User: The target is an M24 family metallopeptidase from Lactobacillus.

Target sequence: MSFPLIVQAGESAARVSGLPSQKGVQAGDMVIFDLGIMKDGYASDVSRTVALGEISPAKWEIYETVWLAQETAARAARPGMTAGELDQVARGVIEEAGYGQYFTHRLGHGIGMQVHEPVNLEPGSKQKLEAGMCFSIEPGIYLPGVGGVRIEDCGWLGEDGFHPFTKTRKDLLLL

Starting binder: MVDFDDIDFGDLKLKLKVVEGFKQFVIEVLYEDFGDDDDEDNKEVDEFIEALDKLIEKVKKEIEQ

Predicted structure:
């Protein structure tokens, strides 16, 4: 029975503005930590975003928006919703904040090869969520010139809602 | 191992902060969220943490030079 499997999420693990300037990671940047876990036949991920010292108001705003989106979707999840409806819960928070075009991926995905068929929490999906499903909830904002944020929990859906496996605090850690 | 060598840090002191922060994140996730009381999973986590500690020592030595 083995874990962990470390998957560097890659392009957002260190905040580089993407220009050839080659400045690298600097104080005031945000950094995404992403850790892949294989336990008891599940493959799952945890993402948290941290800051290198004090950050600008613009970076705070995207962080707080992603955090709110993640918490709102986690609280809203219930059996009988469609996967698209759950995606829209988080996506709606990000859209209302003005960052909709920078949330460039699905909200989440099914976990483990031994659970139900994979679910994609993505715009427009009509697949119904059912109790017993396991999936990730991982909204993100990737704003060129400012920063990238992703906050991800994985968990299982009970009759009473989403139960995260991951309990790591989500308030912004200043390194 | 996480590939910190693919990340361009502008300052070795910032690299150290990031690696130390990542170590703490790993501890919280692997021991506290997914750790079992007494099994082989903790051994693998211990080895990963040891590798991070060695990287931390390496970065500290580079800062001193």
């Amino acid at each position: 029975m083995s874990f962990p499997l470390i998957v560097q999420a890659g392009e957002s693990a260190a905040r580089v503005s993407g220009l050839p300037s080659q400045k690298g990671v600097q104080a005031g940047d945000m950094v995404i930590f992403d850790l892949g876990i294989m336990k008891d036949g599940y493959a799952s991920d945890v993402s948290r975003t941290v800051a290198l010292g004090e950050i600008s108001p613009a970076k705070w705003e995207i962080y707080e928006t992603v955090w709110l989106a993640q918490e709102t979707a986690a609280r809203a999840a219930r059996p009988g919703m469609t996967a698209g409806e759950l995606d829209q819960v988080a996506r709606g928070v990000i859209e209302e904040a003005g960052y909709g075009q920078y949330f460039t991926h699905r909200l989440g995905h099914g976990i483990g090869m031994q659970v139900h068929e994979p679910v994609n929490l993505e715009p427009g999906s009509k697949q119904k969520l059912e109790a017993g499903m396991c999936f990730s909830i991982e909204p993100g904002i990737y704003l060129p010139g400012v920063g990238g944020v992703r906050i991800e929990d994985c968990g299982w859906l009970g009759e009473d809602g989403f139960h995260p496996f991951t309990k790591t605090r989500k308030d912004l850690l200043l390194l | 191992m996480v590939d910190f060598d693919d990340i361009d840090f502008g300052d070795l002191k910032l690299k150290l902060k990031v690696v130390e922060g990542f170590k703490q994140f790993v501890i919280e996730v692997l021991y506290e969220d997914f750790g079992d009381d007494d099994d082989e999973d903790n051994k693998e986590v211990d080895e990963f943490i040891e590798a991070l500690d060695k990287l931390i020592e390496k970065v500290k030595k580079e800062i001193e030079q």

Reply: All structures and binding outcomes here are computed, not measured.

User: Are L14Q, V18L, G21Q and E44D together expected to enhance or reduce affinity?

Reply: They are expected to reduce it sharply. In the binder's first helix, Q14 keeps the target's A27 but loses Q26, while L18 and Q21 both reach further across a hydrophobic patch around the target's F33 and L175. In the second helix, the shorter D44 loses the hydrogen bond to the backbone of target F3. The binder shifts, and burying a polar amide at 21 may be one cost. The starting design remains the baseline.

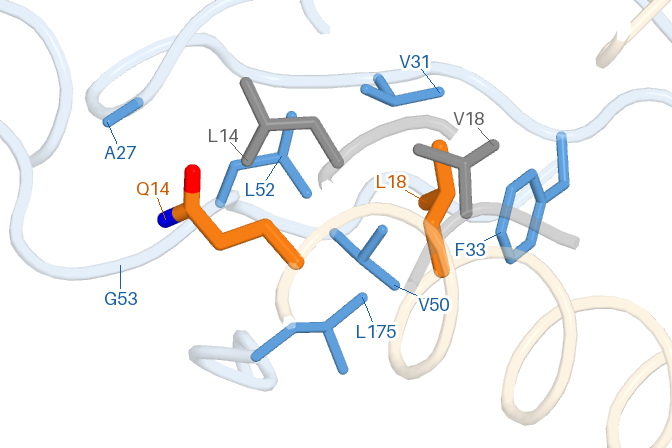
V18L and L14Q near target A27, V31, F33 and L52, with old side chains gray, new ones orange and target residues blue. These views use one predicted model apiece and draw its polar contacts as dashes; the text follows the consensus of the predictions, so the two can differ.

User: What would you expect from V29F with E44S?

Reply: Weaker binding, likely. Binder V29, in the first helix, rests against the target's L35, I37 and V46. Phenylalanine adds target S44 and T166, but the binder moves, its F34 leaves T166, and its D36 loses a salt bridge to target K39. Serine at 44 also gives up the backbone hydrogen bond. The ring may be too bulky for this spot.

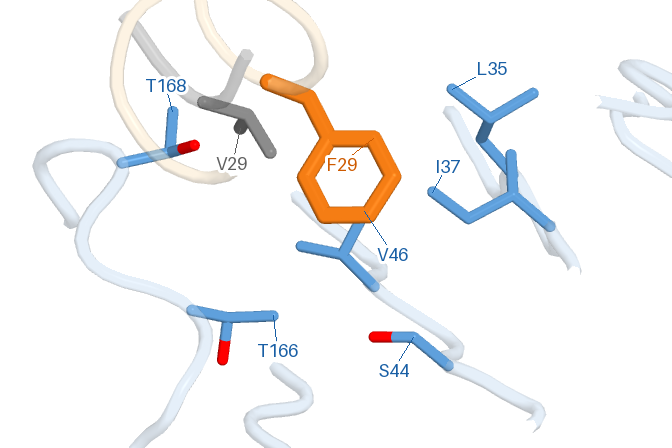
V29F beside target L35, I37, V46 and T166.

User: Does the design with L14A, G21S, F25Y and E28L outperform the baseline?

Reply: No, it is predicted to underperform badly. All four sit in the first helix. The small A14 loses its packing with target Q26 and A27, S21 settles against target F33 and L175, and L28 finds no lasting partner. Y25 keeps the phenylalanine's contacts and adds a hydrogen bond to the backbone of target V46. That bond may not repay the cost of placing hydroxyls in greasy surroundings.

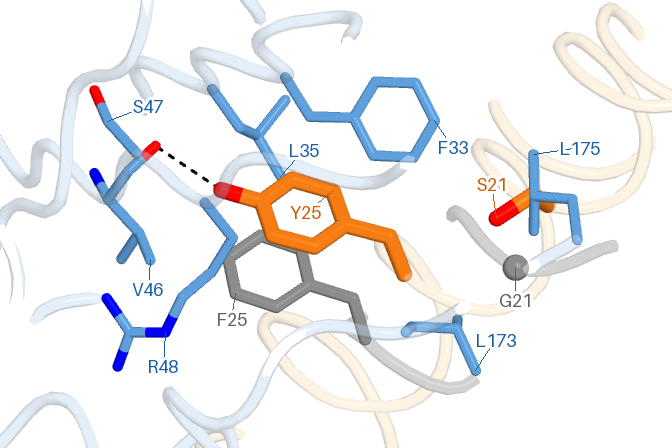
F25Y and G21S near target F33, V46, R48 and L175.

User: Are L14D and D41V expected to enhance or reduce affinity?

Reply: Neither, according to the prediction, so the baseline stays. Aspartate at 14 hydrogen-bonds to the backbone of target A27 and touches L52. Valine at 41, in the second helix, loses target F3 and the salt bridge to K39, and binder D36 loses its bridge too. Either these contacts matter little, or gains and losses cancel.

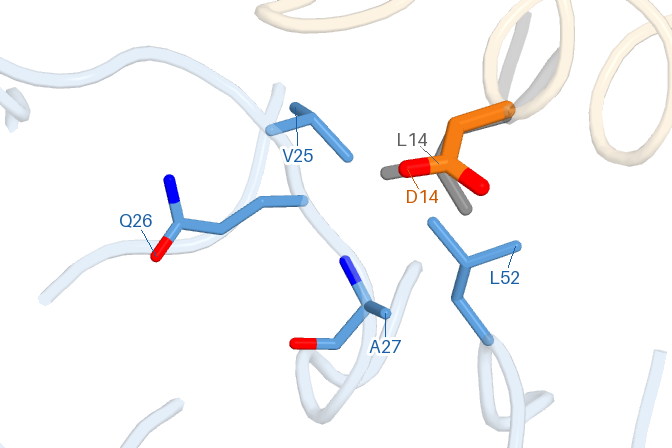
L14D beside target Q26, A27 and L52.

User: What should happen with D3E, L14F, E28M and F48I?

Reply: Expect weaker binding. F14 extends to the target's L52, and M28 lies against its T168 and R169. E3, near the binder's N-terminus, only grazes the target, and position 48 stays out of steady contact. Meanwhile binder V18 loses L52, and K17 trades target L175 for L52. The new ring may simply displace its neighbours, though no replacement is isolated here.

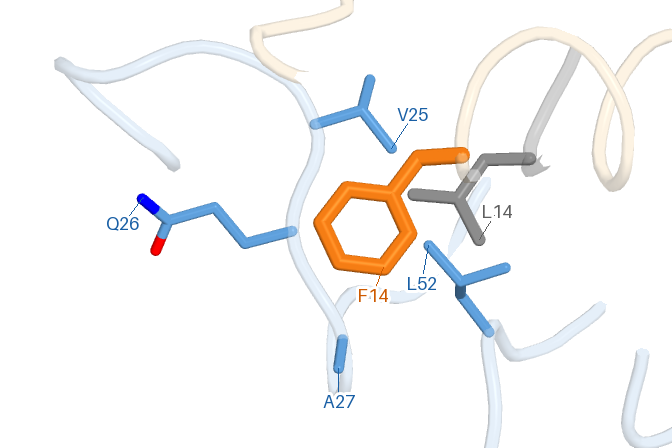
L14F near target Q26, A27 and L52.

User: Does F9Y with L14Q beat the baseline?

Reply: No, it is predicted to underperform. Y9, in the binder's opening loop, still lies against target V25, and Q14 still meets target Q26 and A27. Elsewhere, binder K17 gains target L52 and D41 loses target F3. These small changes do not clearly explain the decline.

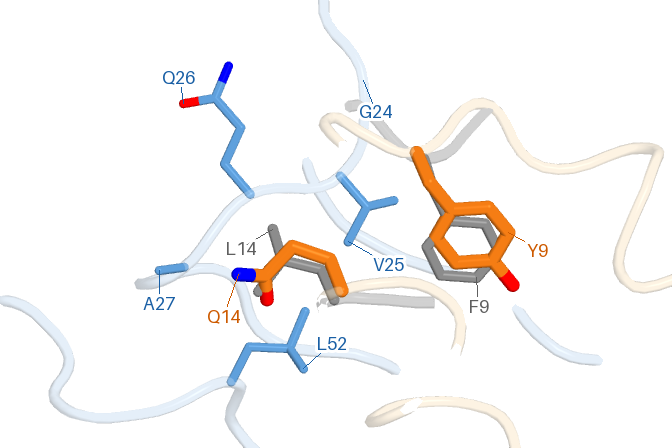
L14Q and F9Y beside target V25, Q26 and A27.

User: Would F22Q, F25L, L30F and F34H raise or lower the predicted affinity?

Reply: They lower it greatly, and no reliable bound arrangement emerges. In the baseline, these first-helix residues cover a largely hydrophobic stretch of the target: 22 meets F33, 25 spans F33, L35, V46, R48 and T168, 30 meets L35 and I37, and 34 meets I37, F165 and T166. Changing them all at once probably disrupts the core of the interface.

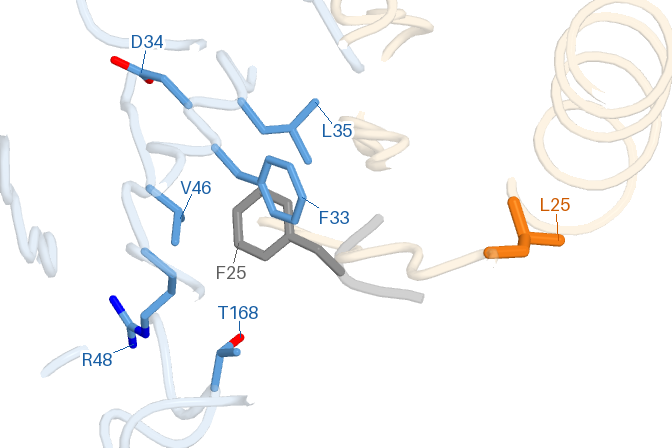
F25L near target F33, L35, V46 and R48, with the variant laid onto the earlier design's pose.

User: What would you expect from F9Y, V29I, L30F and D39N?

Reply: Weaker binding, probably. Y9 stays on target V25, the larger I29 and F30 find no new partners, and N39, in the second helix, remains off the interface. Binder V18 loses target V31, and D41 loses target F3 and K39. The added bulk seems to buy nothing, but the cause of the drop is unclear.

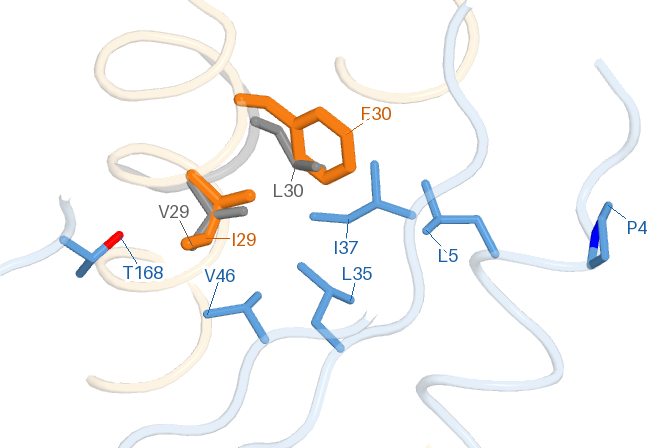
V29I and L30F beside target L35, I37 and V46.

User: Does the design with F25L, D33M, D36E and V45A outperform the baseline?

Reply: No, the model has it underperforming, with the binder repositioned. L25 keeps only target F33 and R48. D33, late in the first helix, hydrogen-bonds to target T168 and the backbone of K167 and T168, which methionine's side chain cannot do; it leans on I37 and T166 instead. In the following loop, E36 loses target K39, while A45 still touches target F3. Both the reduced packing and the missing hydrogen bonds are plausible costs.

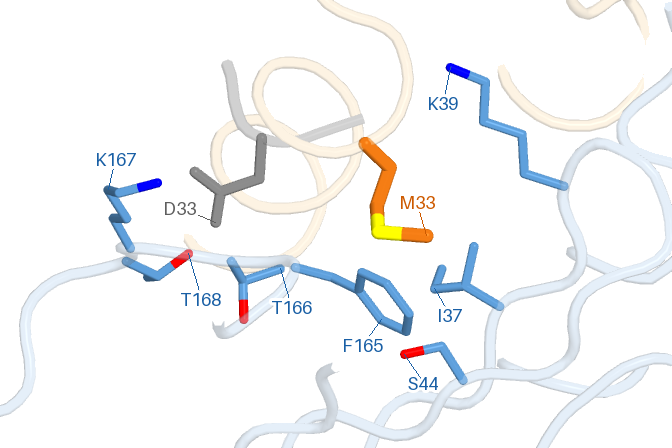
D33M near target I37, T166, K167 and T168.

User: Are F25M and E28V expected to enhance or reduce affinity?

Reply: They are expected to reduce it. Methionine at 25 keeps the target's F33, V46 and R48 but loses L35 and T168. V28 picks up T168, and the binder shifts. A flexible chain probably fills this broad site less well than a flat ring.

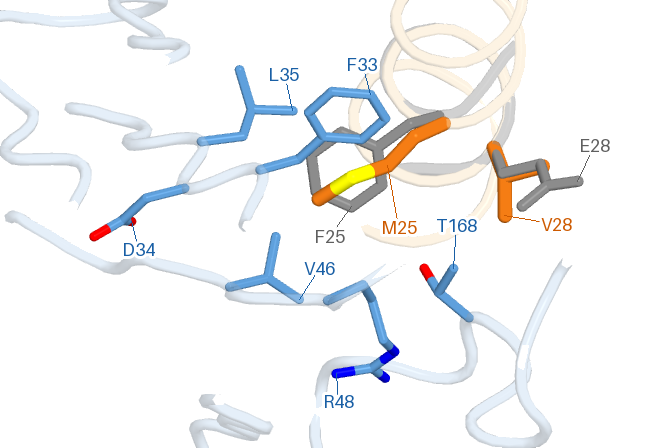
F25M and E28V near target F33, L35, V46 and T168.

User: What is the likely effect of L14I, V18M, D36N and E44L?

Reply: Expect much weaker binding. I14 adds target V25, but M18 loses target L52. The uncharged N36 cannot form a salt bridge and only brushes target K39, and L44 loses the hydrogen bond to target F3. These losses may add up, with no single one clearly responsible.

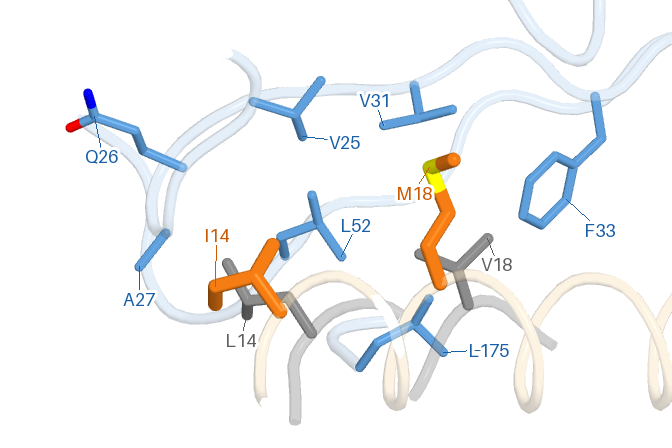
V18M and L14I near target V25, A27, F33 and L52.

User: Do F22M, V29W, D36Y and D41W improve on the baseline?

Reply: No, they are predicted to fall far short. M22 adds target L5, W29 spreads onto target G36, D45 and T166, and W41 lies across target F3, I37 and K39. Neither 36 nor 41 can form a salt bridge now, though binder D38 supplies one. The binder shifts, and its F34 leaves target F165 and T166. As with V29F, a big ring at 29 may push F34 out of place.

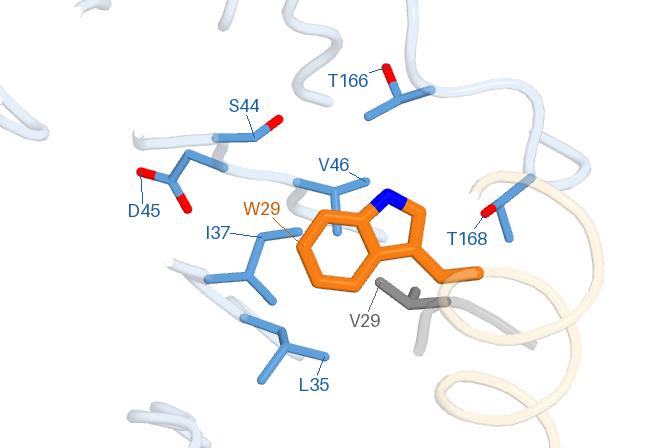
V29W among target L35, I37, V46 and T166.

User: Are G21N and V45Y expected to be enhancing or reducing?

Reply: Strongly reducing, in the prediction. N21 touches target L175 but not F33. In the second helix, Y45 leaves target F3 and hydrogen-bonds to the backbone of target M38. The binder moves, and its L14 loses target A27. A polar residue at 21 may again be a mismatch, or the tyrosine may force the move.

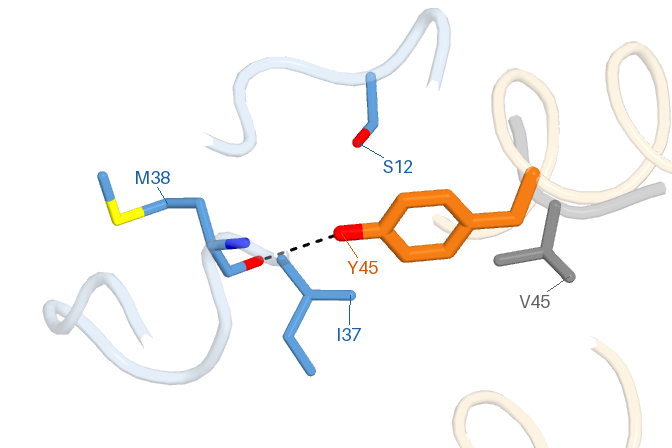
V45Y near target S12, I37 and M38, with the old binder laid onto the new pose.

User: What would you expect from D8P, G10E, G21F and F22A?

Reply: Stronger binding, probably, and this design becomes the baseline. In the opening loop, P8 and E10 keep their backbone hydrogen bonds with target V25, and E10 adds contact with Q26. Where glycine hardly reached the target, F21 now packs against its F33, V50, L173 and L175, while the small A22 still touches F33. The binder shifts, and its M1 and V2 meet target L5. Filling the hydrophobic patch at 21 is an appealing explanation, and proline may stiffen the loop, but the four replacements share the credit.

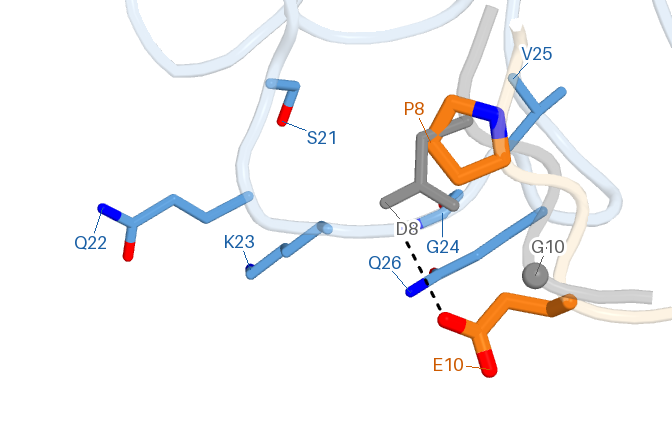
D8P and G10E alongside target G24, V25 and Q26.

User: Does V2D with V18F outperform this baseline?

Reply: No, it is predicted to underperform by a wide margin. Binder V2 lies against target L5 and V7 and makes a backbone hydrogen bond with L5, and aspartate loses all of this. F18 reaches target V7 and V31 but leaves L52, and binder I7 loses V7. A charge probably suits that nonpolar strand poorly, and the ring may crowd the area.

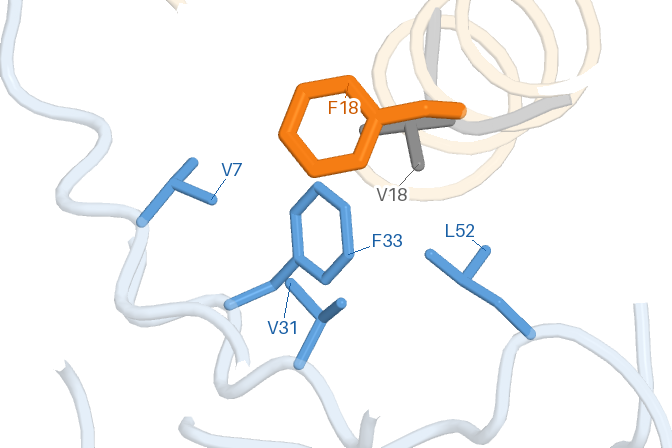
V18F near target V7, V31, F33 and L52.

User: Are V2P and E44K expected to enhance or reduce affinity?

Reply: They are expected to enhance it, and both are carried forward. P2 loses the backbone hydrogen bond with target L5 but stays against L5 and V7. K44 keeps target F3 and gives up the hydrogen bond to the backbone of target M1, which binder D41 now makes. The contacts do not clearly account for the gain, though they suggest that nonpolar packing matters more at position 2 than the hydrogen bond.

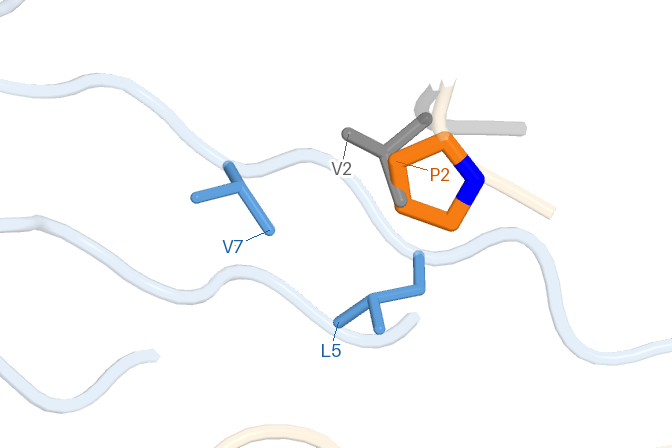
V2P beside target L5 and V7.

User: Which design is best overall, and what does this target want?

Reply: The best carries V2P, D8P, G10E, G21F, F22A and E44K. It is predicted to bind far better than the start, with a confidently modelled interface.

Final binder: MPDFDDIPFEDLKLKLKVVEFAKQFVIEVLYEDFGDDDDEDNKKVDEFIEALDKLIEKVKKEIEQ

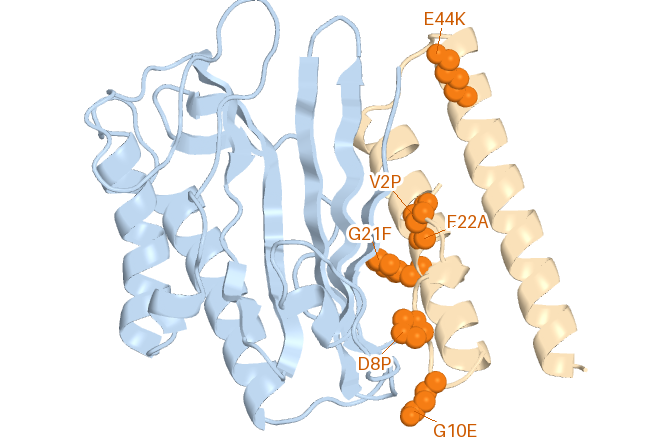
The final complex, with the target pale blue, the binder pale orange and side chains that differ from the start as orange spheres.

The predictions favor a binder helix with a hydrophobic face laid across the target's strands. It has phenylalanine at 21 against target F33, V50, L173 and L175, at 25 against F33, L35, V46 and R48, and at 34 against I37, F165 and T166. Compact valines at 18 and 29, alanine at 22 and leucine at 30 fill in around the rings, while binder D33 hydrogen-bonds to target K167 and T168.

Around this core, the predictions favor a nonpolar residue at binder position 2 against target L5 and V7, and a loop at 8 to 10 whose backbone pairs with target V25. Acidic binder residues at 36, 38 and 41 meet target K39, although such salt bridges appear less essential.

Because replacements always come in groups, the cautions are inferences. The predictions argue against larger side chains at binder positions 18 and 29, polar ones at 21, aspartate at 2, and replacing F25 with tyrosine, leucine or methionine.